# Substitutions in a nanobody designed against Devosia pyridoxine/pyridoxamine 5'-phosphate oxidase

The target was pyridoxine/pyridoxamine 5'-phosphate oxidase from Devosia.

Target sequence: MGTRNFKKPVFLSLKQSGVASYRVDNAADALDYLKRFWSSPRTIEYRRAYAICLSALDNLGSAESARAYLIAAAERAGVLYRLHDRLGPRRSRTDARA

Starting nanobody, numbered sequentially along the chain: QVQLVESGGGVVQTGDSLMLSCTVSGHTFSTRSAGWFRQTPRKQREFVAAIGWSGSPTIYGNSVKGRFTVSRDNAKNMVYLRMNSLKPEDTAVYFCAVTGRSGEIKFGPSDYDYWGQGTQVTVSS

Predicted complex (target, then binder):
């Protein structure tokens, strides 16, 4: 098993579909998304997330660091989904950040 | 010849969980991607979830992400959809589908060659 799963998944926009999200459970998923489904400019945040995810995939870096850097890049690019925030003023526990 | 049979549908209440199963008979399932779609009367079939041949990646329609999880067991030729936090809006006939030639995830109904007959899920208020 090389790649440790994130404690919570990250959901990223799939521009190709317009209505679907890619579930990122680990650094391998993150790299797949960054390589094949990223359509935003490849900024410094993108390059940093890519490098940290590579390190995590090789077990040379933390999975949770890879997750954090991926989120930062995704927020900057406007492709991050935050499911918890869509439940109104009282948040249900069922779908926090997942 | 590939046959798909869904099971696990039924009537549940808002907030409940339900697991759908799809048995795939055919010798090429483990190299194909699979998906779940749903349809209500008078609406076109809506994408729900898809899974690559090896169990990843998984993708989800935006109305179900975070609540639904697709998975597969290639040894048993099964595809699953676990549905949590069900809402009345999830009421539909759910179909499993398998690609004919590709192990990569697909989003559109026309990308899938084999379909089950569907199982009804009804979520009461």
């Amino acid at each position: 098993m090389g790649t440790r799963n994130f404690k919570k998944p990250v959901f990223l926009s799939l521009k190709q579909s317009g209505v679907a999200s890619y579930r990122v459970d680990n650094a391998a998923d993150a790299l797949d998304y960054l390589k094949r489904f990223w359509s935003s400019p490849r900024t410094i945040e993108y390059r940093r997330a890519y490098a940290i995810c590579l390190s995590a995939l090789d077990n040379l870096g933390s999975a949770e660091s890879a997750r954090a850097y991926l989120i930062a890049a995704a927020e900057r690019a406007g492709v991050l989904y935050r499911l918890h925030d869509r439940l109104g003023p009282r948040r249900s526990r069922t779908d926090a950040r997942a | 010849q590939v046959q798909l049979v869904e099971s696990g549908g039924g009537v549940v209440q808002t907030g409940d969980s339900l697991m759908l199963s799809c048995t795939v008979s055919g010798h090429t399932f483990s190299t194909r991607s699979a998906g779940w779609f749903r349809q209500t009367p008078r609406k076109q079939r809506e994408f729900v979830a898809a899974i690559g041949w090896s169990g990843s990646p998984t993708i989800y329609g935006n109305s179900v992400k975070g609540r639904f999880t697709v998975s597969r067991d290639n040894a048993k030729n099964m595809v699953y959809l676990r549905m949590n936090s069900l809402k009345p809006e999830d009421t539909a006939v759910y179909f499993c589908a398998v690609t004919g030639r590709s192990g990569e995830i697909k989003f559109g109904p026309s990308d899938y060659d084999y379909w089950g007959q569907g199982t009804q899920v009804t979520v009461s208020s």

All structures were computed, and the effect of each substitution was judged from the predicted interface rather than measured.

## 1. Ile59Thr

Ile59, in the nanobody's CDR2, packed against target Leu14 and Tyr22. Threonine was predicted to impair binding severely. It reached the same residues, but the nanobody shifted on the target, suggesting that a hydroxyl suited this hydrophobic patch poorly.

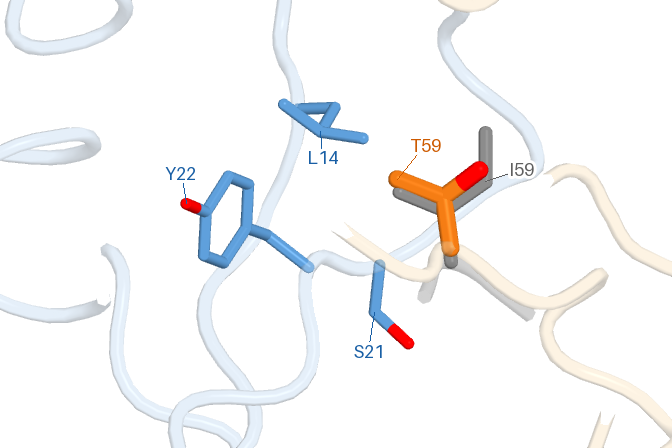
Ile59Thr with target Leu14, Ser21 and Tyr22 (old side chain gray, new side chain orange, target residues blue). Each close-up shows one of several predicted models, with close polar atoms joined by dashes; the discussion ignores those that don't recur across predictions.

## 2. Pro57Phe

Pro57 of CDR2 rested against target Tyr22. The variant was a far poorer predicted binder and could not be placed reliably on the target. Phenylalanine may have been too bulky, or the loop may have needed proline's backbone constraint.

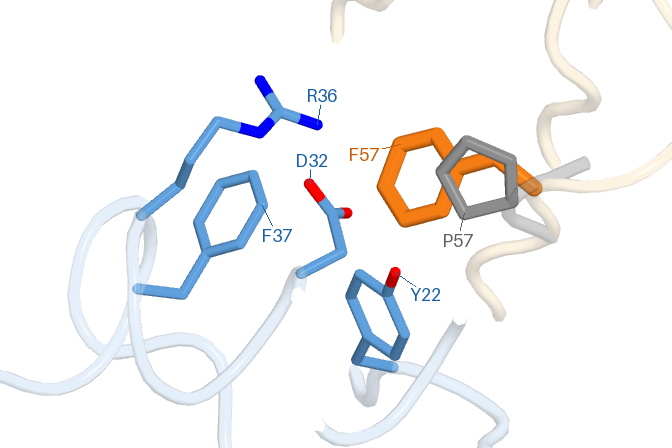
Pro57Phe, overlaid on the parent's pose, with target Tyr22, Asp32, Arg36 and Phe37.

## 3. Glu104Tyr/Phe107Met

In CDR3, Glu104 grazed target Arg36, while Phe107 lay against target Leu14 and Ser17. The calculation disfavored the pair. Met107 kept those partners, Tyr104 found no consistent one, and the nanobody's Ile59 and Tyr60 lost their packing against target Tyr22 and Phe11, respectively. This loosening may explain the result, but could not be assigned to either substitution.

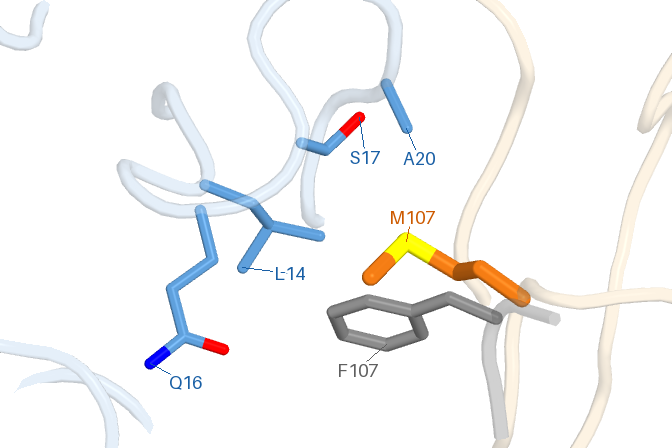
Phe107Met with target Leu14, Gln16, Ser17 and Ala20.

## 4. Pro57Leu

Leucine replaced the CDR2 proline that contacted target Tyr22. The variant came out far behind in the prediction, with no dependable binding mode. As with phenylalanine, hydrophobicity alone apparently could not stand in for proline's compact ring.

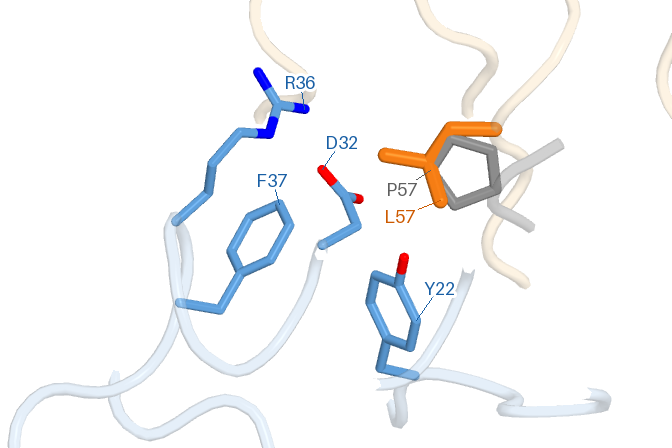
Pro57Leu with target Tyr22, Asp32, Arg36 and Phe37.

## 5. Ser56Arg

Ser56 of CDR2 made only marginal contact with target Asp29. Arginine was predicted to improve binding, and this variant became the parent. Arg56 formed a salt bridge with Asp29, probably because its long, cationic side chain could span the gap to that helix. Elsewhere, nanobody Asn62 gained packing against target Tyr81, and nanobody Ile105 against target Phe37.

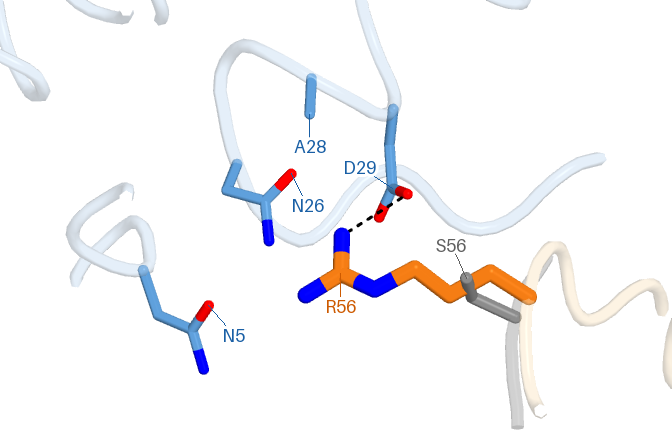
Ser56Arg with target Asn26, Ala28 and Asp29.

## 6. Ser102Arg/Phe107Leu

In the parent's CDR3, Ser102 had no persistent target contact, and Phe107 packed against target Leu14, Ser17 and Ala20. The variant was a better predicted binder, and both substitutions were carried forward. Arg102 also lacked a stable partner, Leu107 only brushed the same patch, and nanobody Ile105 lost its packing against target Phe37. The contacts did not explain the gain.

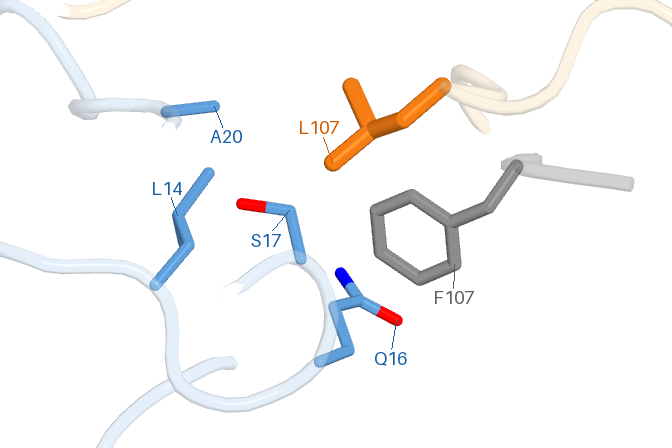
Phe107Leu with target Leu14, Gln16, Ser17 and Ala20.

## 7. Arg56Lys

The parent's Arg56 was paired with target Asp29. Lysine left predicted binding essentially unchanged, so arginine was retained. Lys56 lay against Asp29 and formed salt bridges with both it and target Asp25, suggesting that either long, positive side chain could serve here.

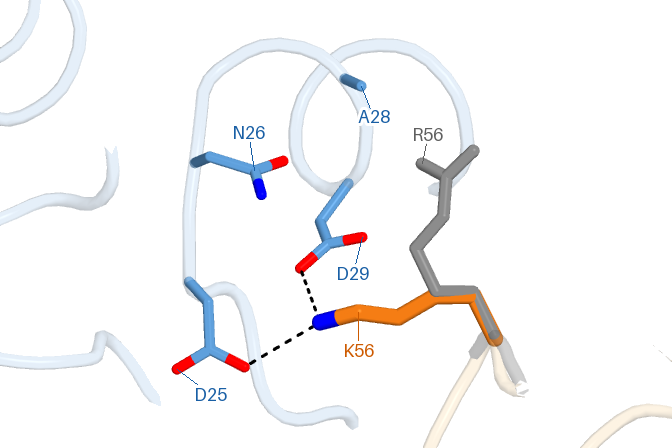
Arg56Lys with target Asp25, Asn26, Ala28 and Asp29.

## 8. Pro57Arg/Ile59Ser

Both original CDR2 residues contacted target Tyr22, and Ile59 also met target Leu14. The calculation strongly disfavored the variant and gave no reliable placement. Polar side chains probably suited this hydrophobic surface poorly, although their separate effects were not resolved.

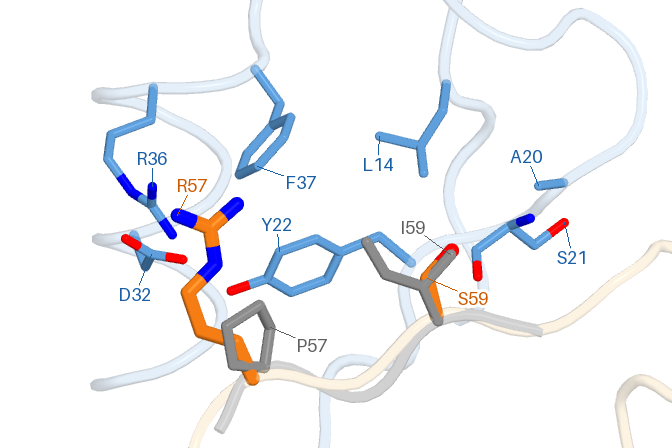
Pro57Arg/Ile59Ser, overlaid on the parent's pose, with target residues including Leu14, Tyr22 and Phe37.

## 9. Arg56Thr

Threonine replaced the CDR2 arginine that bridged to target Asp29. This variant was a poorer predicted binder. Thr56 scarcely reached Asp29, much like the original serine, supporting a need for length and positive charge at this position.

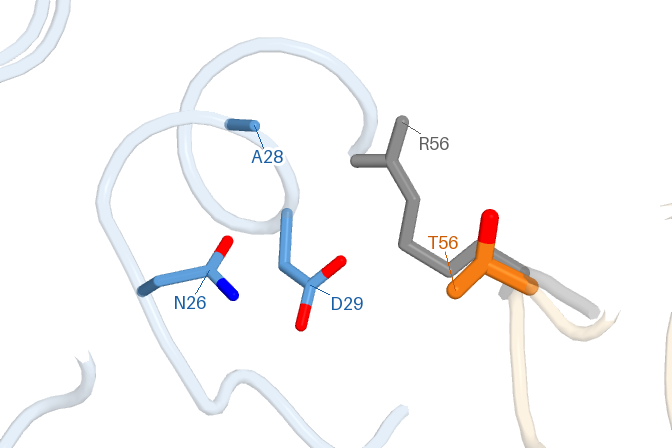
Arg56Thr with target Asn26, Ala28 and Asp29.

## 10. Ile59Ala

The parent's Ile59 sat against target Leu14 and Tyr22. Alanine was predicted to impair binding. It only skimmed those residues and target Ser21. Nanobody Asn62 lost a hydrogen bond to the backbone of target Val19, although nanobody Leu107 settled against target Leu14 and Ala20. A methyl group was probably too small to cover the patch.

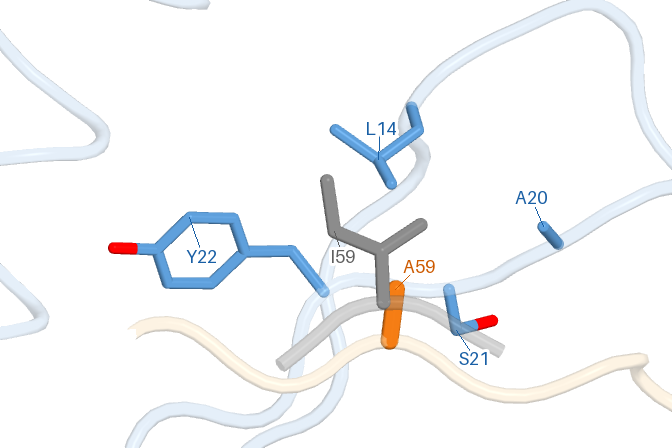
Ile59Ala with target Leu14, Ala20, Ser21 and Tyr22.

## 11. Arg56Ser/Leu107Val

Nanobody Arg56 paired with target Asp29, while Leu107 lightly touched target Leu14, Ser17 and Ala20. The variant fell far behind in the prediction. Ser56 lost the salt bridge, whereas Val107 kept similarly faint contacts. Given variants 5 and 9, the missing charge probably contributed, though valine may have added to the cost.

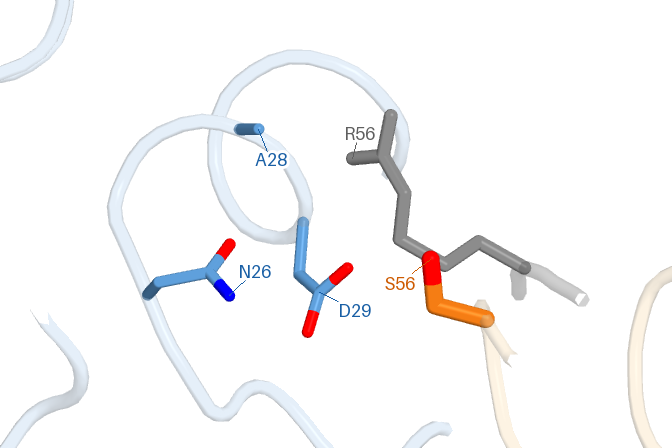
Arg56Ser with target Asn26, Ala28 and Asp29.

## 12. Thr58Lys/Asp113Gly

Thr58 of CDR2 was hydrogen-bonded, backbone to backbone, with target strand residue Arg23; Asp113 of CDR3 had no consistent target contact. The calculation favored this variant, which became the parent. Lys58 kept the backbone bond and added a salt bridge with target Asp25, while Gly113 remained unengaged. Nanobody Arg56 also gained packing against target Ala28 and Asp32, as did Pro57 against target Phe37. The new charge pair was a plausible cause, but neither substitution was tested alone.

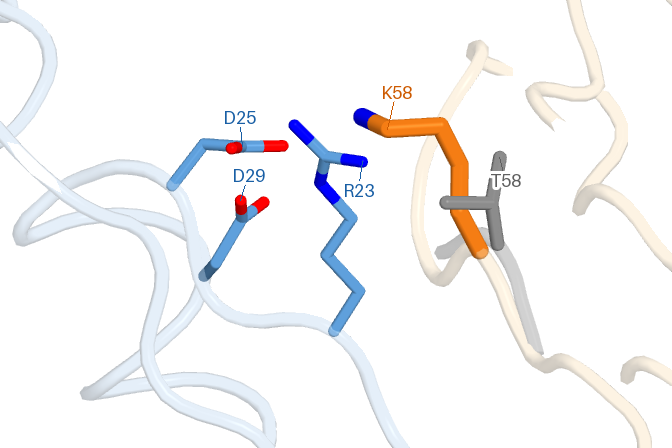
Thr58Lys with target Arg23, Asp25 and Asp29.

## 13. Ile105Leu/Leu107Trp

In CDR3, Ile105 grazed target Phe37, and Leu107 brushed target Leu14, Gln16, Ser17 and Ala20. The pair came out behind in the prediction. Trp107 packed against Leu14, Gln16 and Ser17, while Leu105 had no lasting partner. Despite other gains, including a salt bridge from nanobody Arg56 to target Asp32, CDR2 lost packing against target Asp29, Asp32 and Phe37. Closer contact in CDR3 may thus have come at the expense of CDR2.

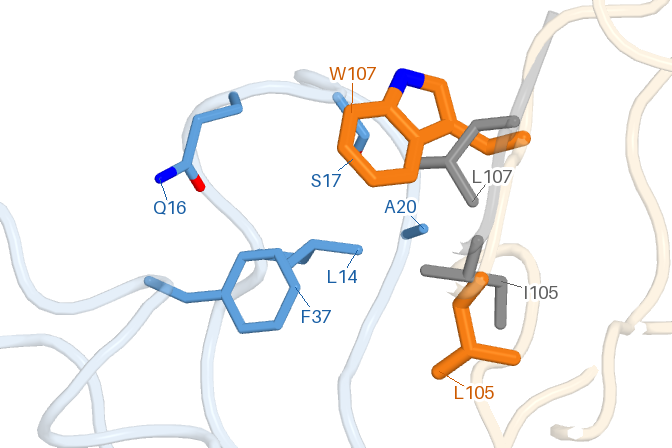
Ile105Leu/Leu107Trp with target Leu14, Gln16, Ser17, Ala20 and Phe37.

## 14. Pro57Gly/Ile59Lys

The parent's Pro57 contacted target Tyr22 and Phe37, and its Ile59 contacted target Leu14 and Tyr22. The variant was a much poorer predicted binder, without a well-defined pose. Glycine may have loosened the loop, and lysine may have brought charge into a nonpolar site.

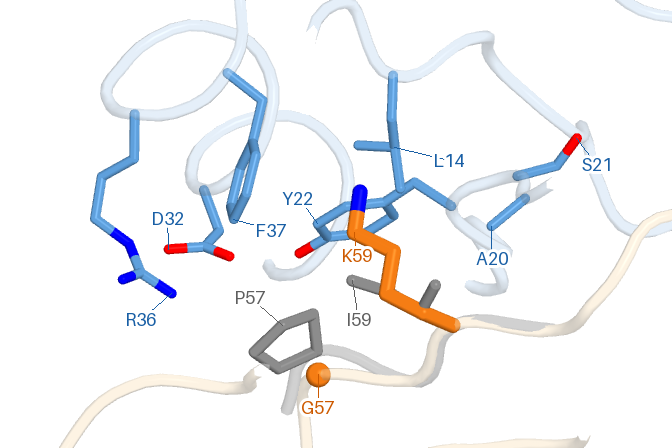
Pro57Gly/Ile59Lys, overlaid on the parent's pose, with target residues including Leu14, Tyr22 and Phe37.

## 15. Lys58His

Nanobody Lys58 engaged target Arg23 through its backbone and target Asp25 through its charge. Histidine was disfavored by the calculation. The backbone bond survived, but the salt bridge did not. Nanobody Arg56 took up Asp25 and lost its packing against target Ala28, Asp29 and Asp32. Lysine may therefore have helped both by pairing with Asp25 and by leaving Arg56 free to lie along the helix.

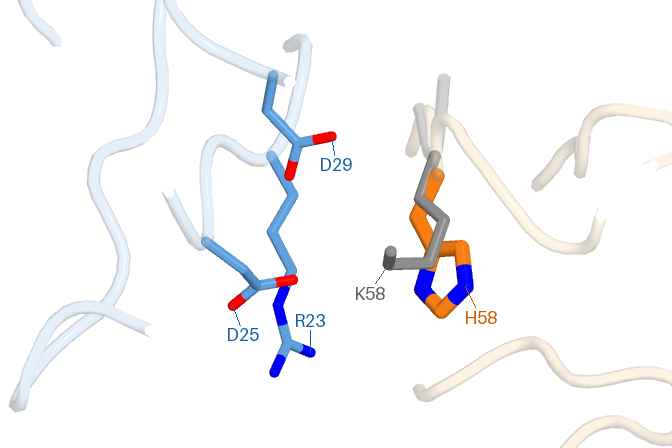
Lys58His with target Arg23, Asp25 and Asp29.

## 16. Pro57Tyr

Tyrosine replaced the CDR2 proline lying against target Tyr22 and Phe37. It was predicted to impair binding greatly. In a shifted pose, Tyr57 met target Tyr22 and Asp32. Despite gains elsewhere, nanobody Lys58 lost its salt bridge, and Arg56 its packing against target Asp29 and Asp32. The larger ring probably displaced the loop that proline had kept in position.

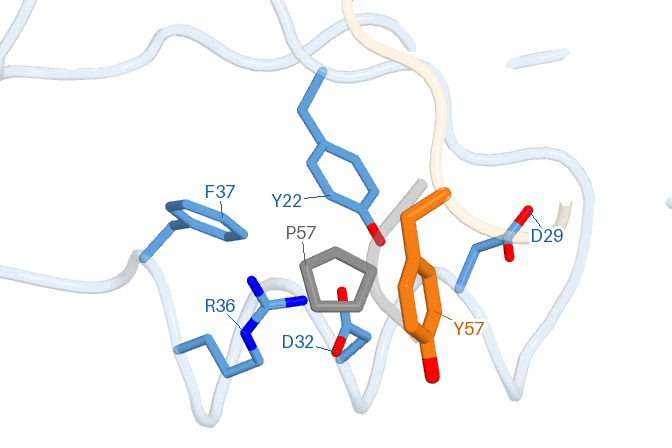
Pro57Tyr with target Tyr22, Asp29, Asp32, Arg36 and Phe37.

## 17. Pro57Glu/Glu104Asp

Nanobody Pro57 rested on target Tyr22 and Phe37, and Glu104 just reached target Arg36. The calculation strongly disfavored the pair and yielded no trustworthy pose. The earlier single substitutions pointed to the loss of proline, perhaps compounded by negative charge near an acidic helix, although a role for Asp104 was not excluded.

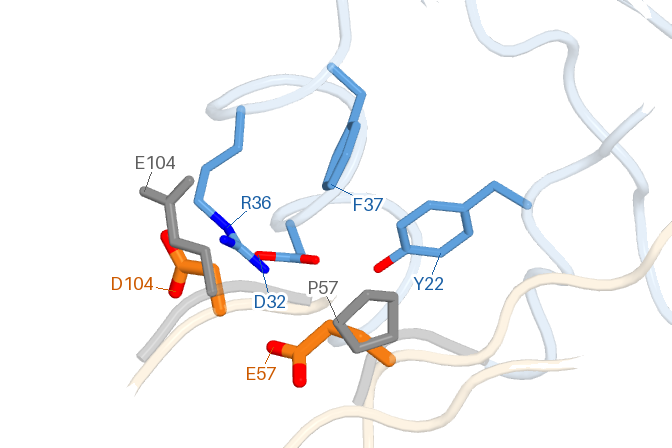
Pro57Glu/Glu104Asp, overlaid on the parent's pose, with target Tyr22, Asp32, Arg36 and Phe37.

## Final design and target preferences

Variant 12 was the best overall and a far better predicted binder than the starting nanobody, with a confidently modelled interface. It carried Ser56Arg/Thr58Lys/Ser102Arg/Phe107Leu/Asp113Gly.

Final sequence: QVQLVESGGGVVQTGDSLMLSCTVSGHTFSTRSAGWFRQTPRKQREFVAAIGWSGRPKIYGNSVKGRFTVSRDNAKNMVYLRMNSLKPEDTAVYFCAVTGRRGEIKLGPSDYGYWGQGTQVTVSS

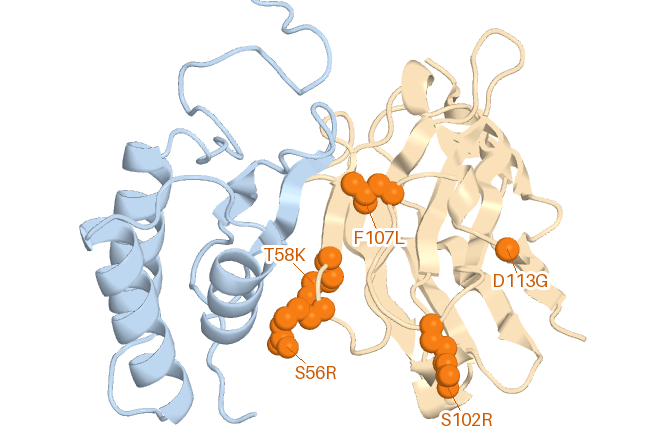
The final complex, with the target pale blue, the nanobody pale orange and the side chains that differ from the start as orange spheres.

The modelled interface rested on CDR2 and the neighboring framework. Nanobody Lys58, Tyr60 and Asn62 made backbone hydrogen bonds with target Arg23, Ser21 and Val19, respectively. Nanobody Phe47 covered target Ala20, and Lys65 lay against target Phe11, Ser21 and Tyr81. The framework was never varied, so its preferences remained untested.

In CDR2, the predictions favored a rigid, nonpolar contact with target Leu14, Tyr22 and Phe37, supplied by proline at 57 and isoleucine at 59. Alongside it, they favored long, positive side chains facing target Asp29 and Asp25: arginine or lysine at 56, and lysine at 58. They disfavored every variant lacking Pro57, small or polar residues at 59, short neutral residues at 56 and histidine at 58. CDR3 substitutions were tested only in combinations, and closer packing at 107 did not reliably accompany better predicted binding.